# Mutations in a nanobody directed at ribosomal protein bL9

The target is bL9, a protein of the bacterial large ribosomal subunit. The site combines helical surfaces and exposed backbone with neighbouring strands and loops that carry charged and aromatic side chains.

Target sequence: MEVILLKNVANLGVLGDKVKVRSGYGRNYLVPSGFAVSATAENLEAFEARRAELERAAAEVQAAAEARKSLLDGIRLTIARKAGDEGRLFGSVGASDVAAAAVEAGYEVDKTEVRLSSGPFRTTGEYEIALHLYTDVDAVIKLDIIPEA

Starting nanobody (VHH) sequence: QVQLQESGGGLVQPGGSLRLSCAASGFTLSKYNLSWVRQAPEKGLEWVSTISNLIGLTYYKDSVKGRFTVSRDNAKNTLYLQMNSLKPEDAAQYYCARVDDDRPPWESEDGALRGQGTQVTVSS

The predicted pose of the binder on its target:
């Protein structure tokens, strides 16, 4: 099916692009999420009537995400946990733990923004974590997981 | 702490109306696309409606178009679903959900922000 994008969508296109997608992807993800509308003549006309407003609103969201990236990029967080031999944690450190540590340090971070490519951490160590702030806007933070004294 | 809390469910007869509310705390509701999803017994989550954060565009599943209206009150940080002409097939647990940039709220149980839900029962 063809759709008109209402926002930038990674690996697909930018706001205003008319793109062809698998029908399931369009019908069950893009349209219901509010990321696209089907490319009917009626919807194309409605989109063009509001294009400038949509582009301005999207630019504001993008700028806010870039500003957050500037504040968050390169920050260092520390989480202390009980660990056994060779730094093995008794539990794990997941996205909610990382978000909580960021909030405790005075940063505004939501657990849904935390990306753990290999899942939760199970050992002490130094890690890099991506925070997904917006389409193609990620901050990279550093996390030290240390044993409890 | 970010949270969503649904209310306004209940028992109605076919053809009746209900207004669901979803109160957001810990984040500004107007900054996100927001969805209503529902789950009937022994079924998966089903998308019902979405309201866009950019310009207030609304989208509906075909089976509810003309009967349901999604809206929000930014001053109260609250999302609404007005449900009219209710049918037995509309009976479900209704959830509001925040639409994240890269994943739909009806397909993922991890990382998706949803409330506890509110029950809608339609009985003849």
């Amino acid at each position: 099916m063809e759709v008109i994008l209402l926002k930038n969508v990674a690996n697909l296109g930018v706001l205003g692009d008319k793109v062809k997608v698998r029908s399931g992807y369009g019908r069950n993800y893009l349209v219901p999420s509010g990321f696209a509308v089907s490319a009917t003549a009626e919807n194309l006309e409605a989109f063009e009537a509001r294009r400038a407003e949509l582009e301005r609103a999207a630019a504001e969201v993008q700028a806010a995400a870039e500003a957050r990236k500037s504040l968050l990029d390169g920050i260092r967080l520390t989480i202390a946990r009980k660990a056994g031999d060779e730094g093995r944690l008794f539990g794990s450190v997941g996205a909610s733990d990382v978000a909580a540590a960021a909030v405790e340090a005075g940063y505004e971070v939501d657990k849904t923004e935390v990306r753990l490519s290999s899942g939760p951490f199970r050992t002490t160590g130094e890690y890099e974590i991506a925070l997904h702030l917006y389409t193609d806007v990620d901050a990279v933070i550093k996390l030290d997981i240390i044993p409890e004294a | 702490q970010v949270q969503l809390q649904e209310s306004g469910g209940g028992l109605v007869q076919p053809g009746g109306s209900l207004r669901l509310s979803c109160a957001a705390s810990g984040f500004t509701l107007s900054k996100y696309n927001l969805s209503w999803v529902r789950q009937a017994p022994e079924k998966g989550l089903e998308w019902v409606s979405t309201i866009s954060n950019l310009i207030g565009l609304t989208y509906y599943k075909d089976s509810v178009k003309g009967r349901f209206t999604v809206s929000r009150d930014n001053a109260k940080n609250t999302l609404y679903l007005q449900m009219n002409s209710l049918k037995p097939e509309d009976a479900a647990q209704y959830y509001c959900a925040r639409v994240d940039d890269d994943r739909p709220p009806w397909e993922s149980e991890d990382g998706a922000l949803r409330g506890q839900g509110t029950q809608v029962t339609v009985s003849s």

All structures and binding effects here are computed rather than measured. Residues are numbered sequentially along each chain, not by an antibody scheme.

In the starting model, the binder's three variable loops (CDRs) and framework Trp47 gather around target Pro32 and Ser33. CDR2 also reaches the helix bearing target Arg50, while CDR3 extends to target Lys7, Arg115 and His132. Each design is made from and compared with the current lead, initially the starting nanobody.

## 1. D100S

D100S moves predicted binding in neither direction. Binder Asp100, in CDR3, only grazes target Phe35 and Thr112, and serine is similarly marginal against Phe35 and Arg115. The carboxylate seems to contribute little. Binder Trp106 loses its hydrogen bond to the target Asn28 backbone without evident cost. The mutation is not carried forward.

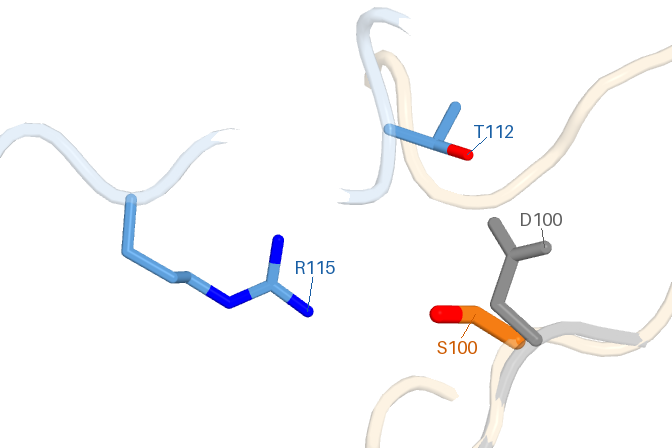
D100S is shown with target Thr112 and Arg115, the old side chain in gray, the new one in orange and target residues in blue. Here and below, any dashes link polar atoms that lie close in one sampled model; the discussion ignores those that don't recur across predictions.

## 2. T50Y and W106S

With T50Y and W106S, the binder is predicted to rank far below the current lead. Binder Thr50 (CDR2) and Trp106 (CDR3) both rest against target Pro32 and hydrogen-bond to the target backbone, at Pro32 and Asn28 respectively. The variant cannot be placed reliably. Tyrosine may crowd the proline while serine removes a broad aromatic surface, but these effects are not separated. Both are discarded.

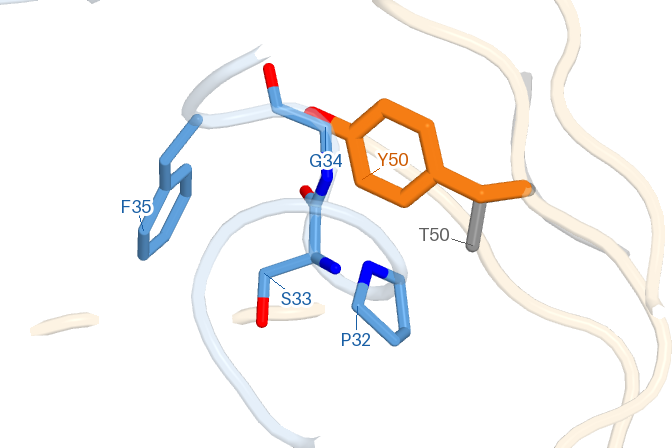
T50Y is laid onto the earlier design's pose beside target Pro32, Ser33, Gly34 and Phe35.

## 3. L54K and D101E

The model estimates that L54K with D101E greatly diminishes binding. Binder Leu54, in CDR2, contacts target Ala57. Binder Asp101, in CDR3, forms a salt bridge with target Lys7, hydrogen-bonds to His132 and Thr135, and lies against His132 and Tyr134. No dependable complex emerges for the variant. Glutamate's extra methylene could misalign this network despite preserving the charge, though the lysine may also contribute. Neither is kept.

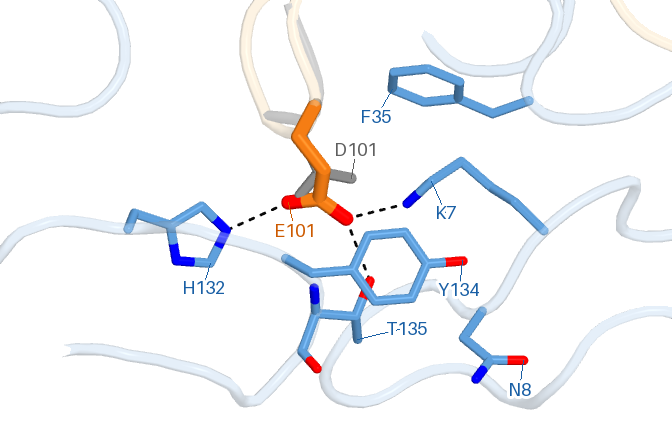
D101E is shown among target Lys7, His132, Tyr134 and Thr135.

## 4. D100H

One would expect the D100H variant to bind about as tightly as the current lead. Histidine settles against target Thr112, which aspartate only brushes, while binder Trp106 again loses its bond to target Asn28. With both serine and histidine tolerated, this CDR3 position appears permissive. The current lead stays.

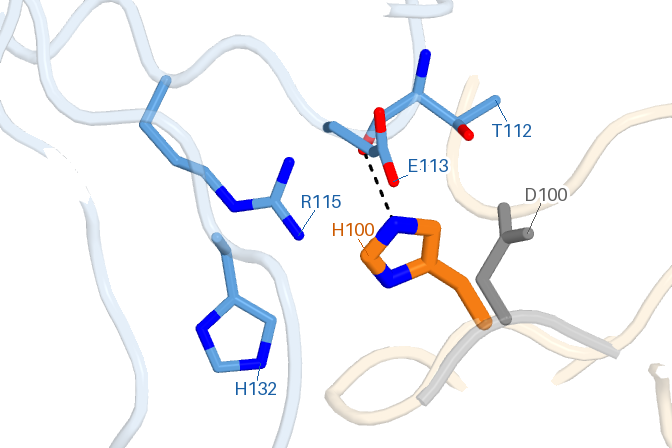
D100H appears with target Thr112, Glu113, Arg115 and His132.

## 5. N33L

For N33L, the computed verdict is a large loss. Binder Asn33, in CDR1, hydrogen-bonds to the backbone of target Ser33, whereas the leucine variant has no well-defined binding mode. Leucine is similar in size but lacks the amide, suggesting that this stretch of backbone needs a polar partner. Asn33 is retained.

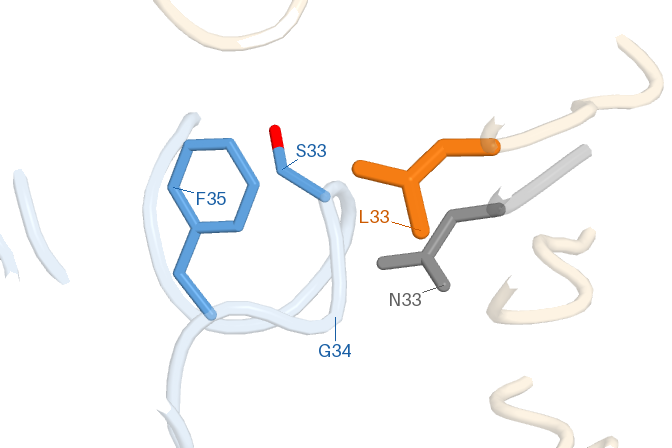
N33L is shown beside target Ser33, Gly34 and Phe35.

## 6. N33D and G111S

Swapping in N33D and G111S is predicted to leave a weaker binder. Binder Asp33 gives up the bond to target Ser33 and only skims Gly34. In CDR3, Gly111 lightly touches target Thr112, while Ser111 makes no persistent contact. Hydrogen bonds from binder Trp47 to target Pro32 and from the binder Ile55 backbone to target Arg50 also disappear.

Like leucine, charged aspartate has no side-chain hydrogen-bond donor, which could explain both results at position 33, although G111S confounds the comparison. The pair is dropped.

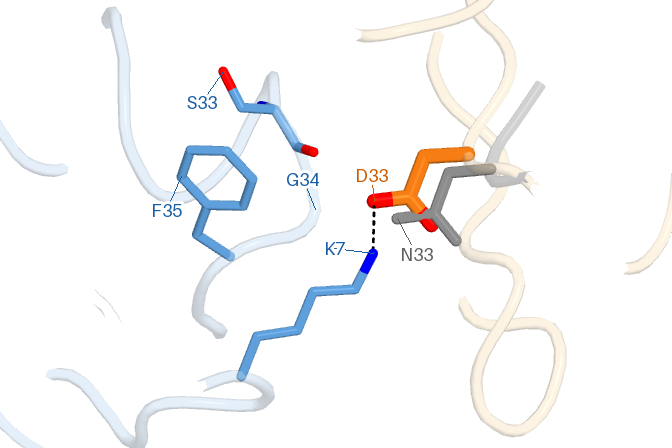
N33D is drawn with target Lys7, Ser33, Gly34 and Phe35.

## 7. V99L and R103N

V99L with R103N sends predicted binding sharply downward. In CDR3, Val99 sits against target Ser33 and Phe35, and Arg103 hydrogen-bonds to the target Thr112 backbone near the like-charged target Arg115. The variant's placement is too uncertain to assign contacts. Leucine may fit poorly, or asparagine may be too short to replace arginine. Neither is adopted.

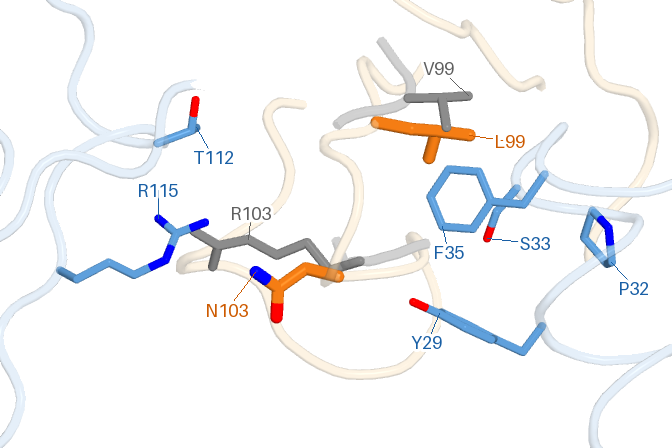
V99L and R103N are shown with target Ser33, Phe35, Thr112 and Arg115.

## 8. S35G

With S35G, the binder is predicted to rank alongside the current lead. Binder Ser35, in CDR1, just reaches target Pro32, and glycine has no lasting contact. Binder Trp47 gains contact with target Val31, while it and binder Trp106 lose their bonds to the target backbone. The serine seems dispensable here, but the mutation brings no advantage and is not kept.

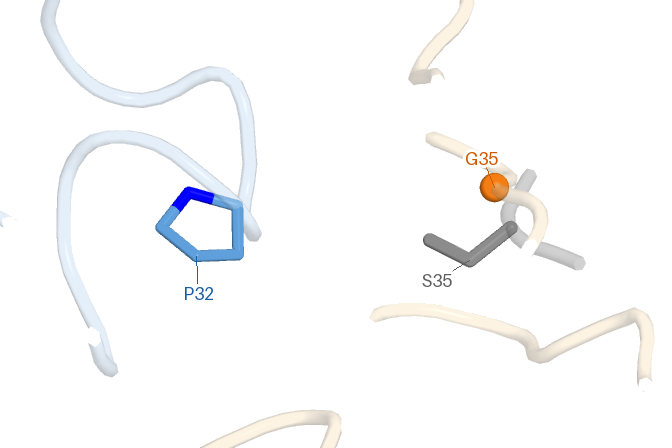
S35G is shown next to target Pro32.

## 9. T50Y and I55Q

The model estimates that T50Y with I55Q severely reduces binding. In CDR2, Thr50 engages target Pro32, and Ile55 lies along target Arg50, Glu53 and Leu54, its backbone bonding to Arg50. The variant yields no trustworthy arrangement. Both designs containing T50Y fare badly, consistent with crowding at Pro32, but a polar glutamine may also suit the helix less well. The current lead is unchanged.

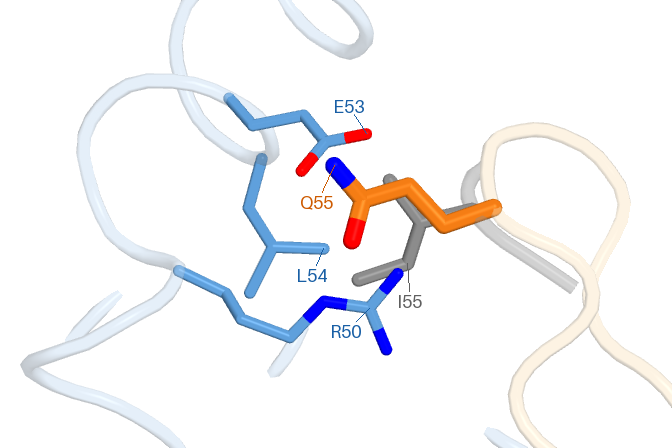
I55Q is laid onto the earlier design's pose beside target Arg50, Glu53 and Leu54.

## 10. L54A and I55L

One would expect the variant with L54A and I55L to bind more tightly than the current lead. Binder position 54 trades its contact with target Ala57 for a light touch on target Leu54. Binder Leu55 still lies against target Arg50 and Leu54, but lacks isoleucine's Glu53 contact and backbone bond to Arg50. Meanwhile, binder Asn33 gains a hydrogen bond to the target Gly34 backbone.

The thinner local contacts do not explain the gain, though a less bulky CDR2 may let neighbouring residues seat better. This design becomes the current lead.

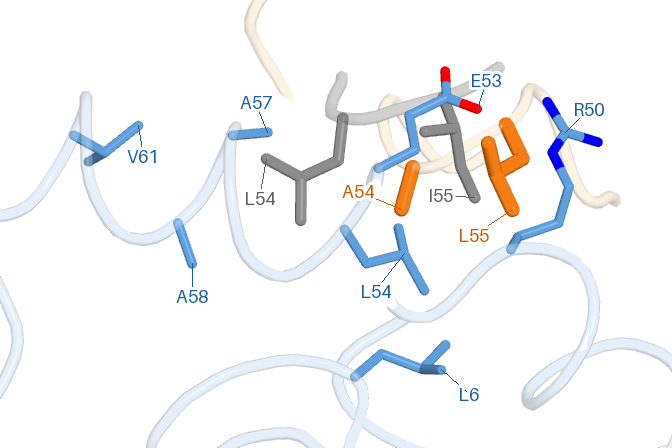
L54A and I55L are shown with target Arg50, Glu53, Leu54 and Ala57.

## 11. L57E and D101L

The computed verdict on L57E with D101L is a heavy loss. In CDR2, position 57 goes from grazing target Leu6 to a salt bridge with target Arg50. Binder Leu101 keeps contact with target Tyr134 but loses aspartate's links to Lys7, His132 and Thr135. The binder shifts, and its Asn33 no longer bonds to target Gly34. The new salt bridge probably cannot compensate for the dismantled polar network. Both mutations are rejected.

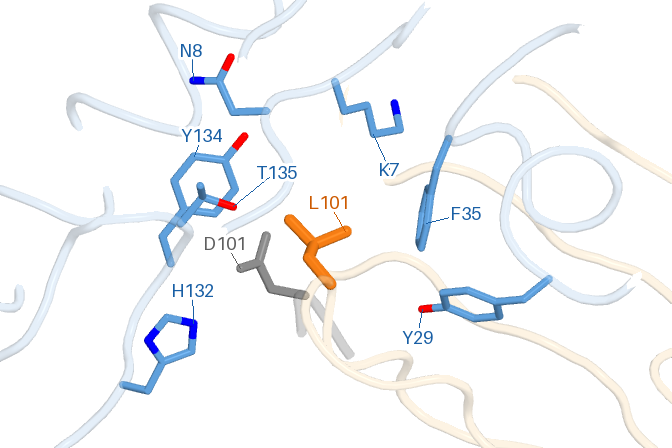
D101L is drawn among target Lys7, His132, Tyr134 and Thr135.

## 12. W106Y

Swapping in W106Y is predicted to give a stronger binder. In the current lead, CDR3 Trp106 rests on target Pro32 and Ser33 without a hydrogen bond. Tyrosine lies against target Asn28 and Pro32 and bonds to the Asn28 backbone, plausibly through its hydroxyl. Binder Tyr59 and Asp110 gain bonds to the backbones of target Ala36 and Ala95 respectively, and binder Pro105 meets Pro32, although binder Arg103 loses its bond to target Thr112. W106Y joins the current lead.

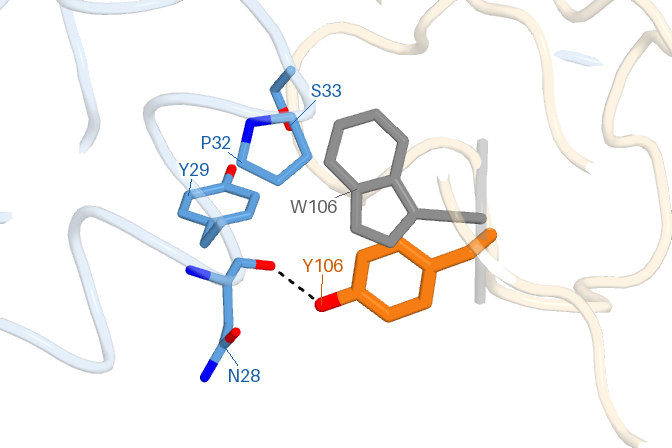
W106Y is shown with target Asn28, Tyr29, Pro32 and Ser33.

## 13. Y106F

Y106F moves predicted binding steeply downward. Phenylalanine preserves the contacts with target Asn28 and Pro32 but not the hydrogen bond, and contacts in CDR1 and CDR2 rearrange. Because only the hydroxyl is removed, its bond to the Asn28 backbone probably helps position the smaller ring and its loop. Tyr106 stays.

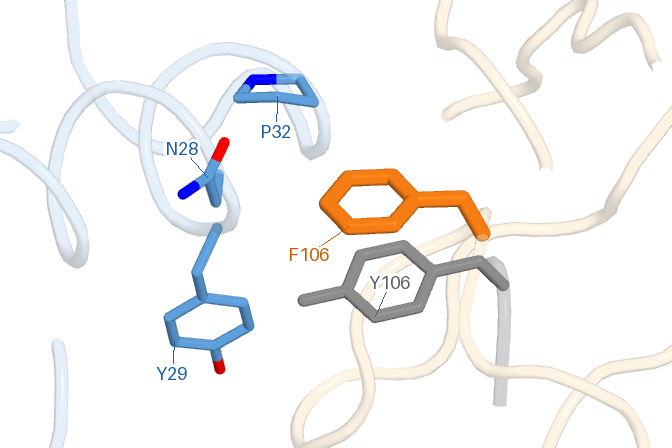
Y106F appears beside target Asn28, Tyr29 and Pro32.

## 14. D100S and R103I

With D100S and R103I, the binder is predicted to rank far below the current lead. Position 100 remains peripheral, and Ile103 removes a positive charge near target Arg115 while scarcely touching it. Binder Leu113 gains contact with target Thr112, but binder Asp101 loses its salt bridge to target Lys7 and binder Asp110 releases target Ala95.

D100S was neutral in the starting nanobody, so suspicion falls on R103I. Arginine may support the shape of CDR3 despite the apparent repulsion. Neither mutation is kept.

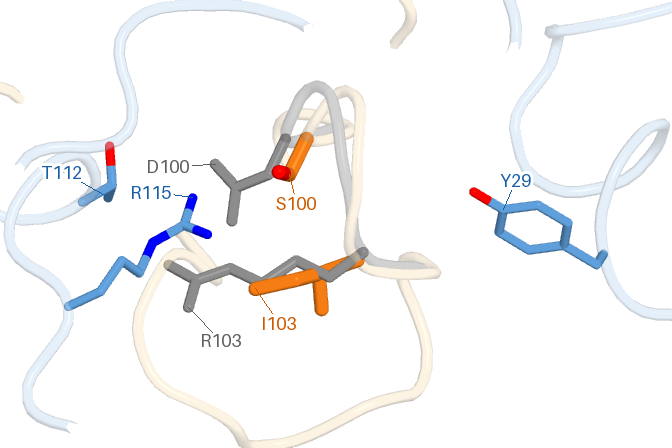
D100S and R103I are shown with target Tyr29, Thr112 and Arg115.

## 15. D110S

The model estimates that D110S greatly weakens binding. Binder Asp110, in CDR3, contacts target Gly94 and Ala95 and bonds to the Ala95 backbone, whereas serine holds no stable contact. The salt bridge from binder Asp101 to target Lys7 and the bond from binder Tyr59 to target Ala36 also vanish. A carboxylate is a good partner for a backbone NH and may anchor the loop here. Asp110 is retained.

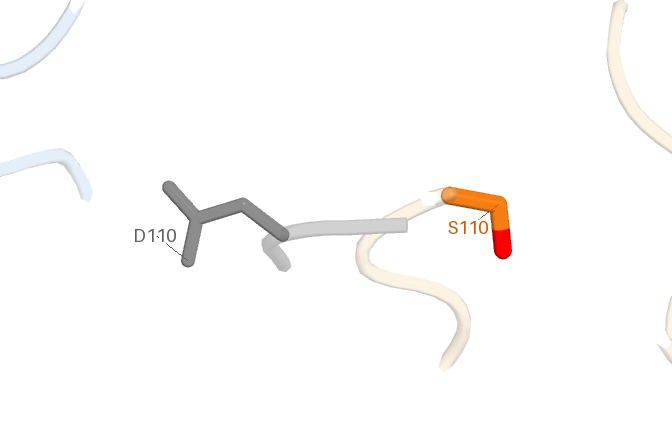
D110S is shown with the old binder laid onto the new pose and no target residue close enough to draw.

## 16. R103I and G111L

One would expect the variant with R103I and G111L to bind far more weakly than the current lead. In CDR3, Arg103 lies near target Arg115, and Gly111 brushes target Ala95, Lys111 and Thr112. The model cannot settle on a complex for the variant. Every replacement of Arg103 has accompanied a large predicted loss, though never alone, and leucine could also disturb a turn that glycine permits. The pair is discarded.

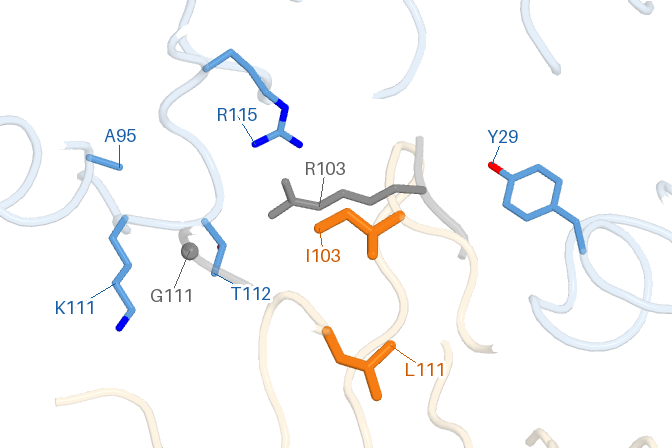
R103I and G111L are drawn with target Ala95, Lys111, Thr112 and Arg115.

## 17. S52N and L57F

For S52N with L57F, the computed verdict is a gain. In CDR2, Ser52 hardly reaches target Gly34, whereas the longer asparagine hydrogen-bonds to its backbone. Phe57 keeps leucine's contact with target Val37 and extends to Leu6 and Asn43. The binder Ala54 backbone also gains a bond to target Arg50. Added hydrogen bonding and broader coverage of a partly hydrophobic patch may both contribute. Both mutations are carried forward.

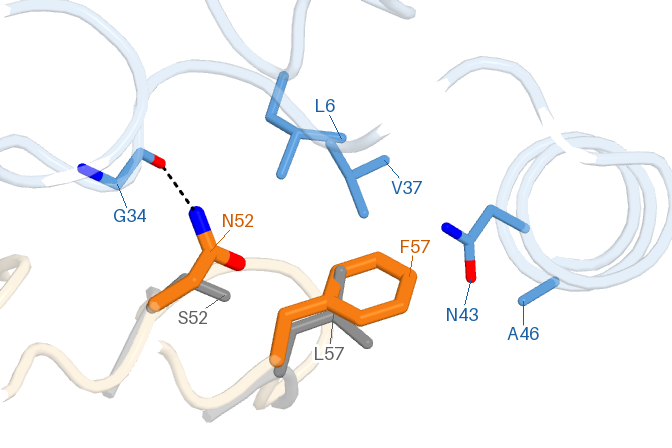
S52N and L57F are shown with target Leu6, Gly34, Val37 and Asn43.

## The final design and the target's preferences

The best design is design 17, which carries S52N, L54A, I55L, L57F and W106Y. It is predicted to bind far better than the starting nanobody, with a confidently modelled interface.

Final sequence: QVQLQESGGGLVQPGGSLRLSCAASGFTLSKYNLSWVRQAPEKGLEWVSTINNALGFTYYKDSVKGRFTVSRDNAKNTLYLQMNSLKPEDAAQYYCARVDDDRPPYESEDGALRGQGTQVTVSS

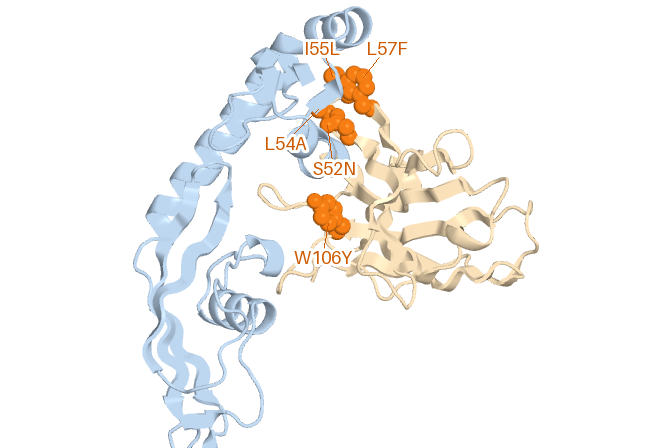
The whole final complex shows the target in pale blue, the binder in pale orange and the side chains that differ from the start as orange spheres.

The predictions favor a binder that surrounds target Pro32 and hydrogen-bonds to the exposed backbone between Asn28 and Ala36. Amides at binder positions 33 and 52 and hydroxyl-bearing residues at 50, 59 and 106 serve this role, with single mutations giving the clearest support for Asn33 and Tyr106. In CDR2, they favor small Ala54 with aliphatic Leu55, and aromatic Phe57 with Asn52, each tested as a pair.

In CDR3, they favor aspartate at 101, facing target Lys7, His132 and Thr135, and at 110, facing target Ala95. Salt bridges from binder Arg98 to target Asp110 and from binder Asp102 to target Arg115 also line the interface but remain untested. Binder positions 35 and 100 tolerate the substitutions tried.

The predictions argue against removing the binder's Asn33 amide, Tyr106 hydroxyl or Asp110 carboxylate. On the less direct evidence of paired mutations, they also discourage a bulky residue at position 50 and replacement of Asp101 or Arg103, even though that arginine sits beside a like charge.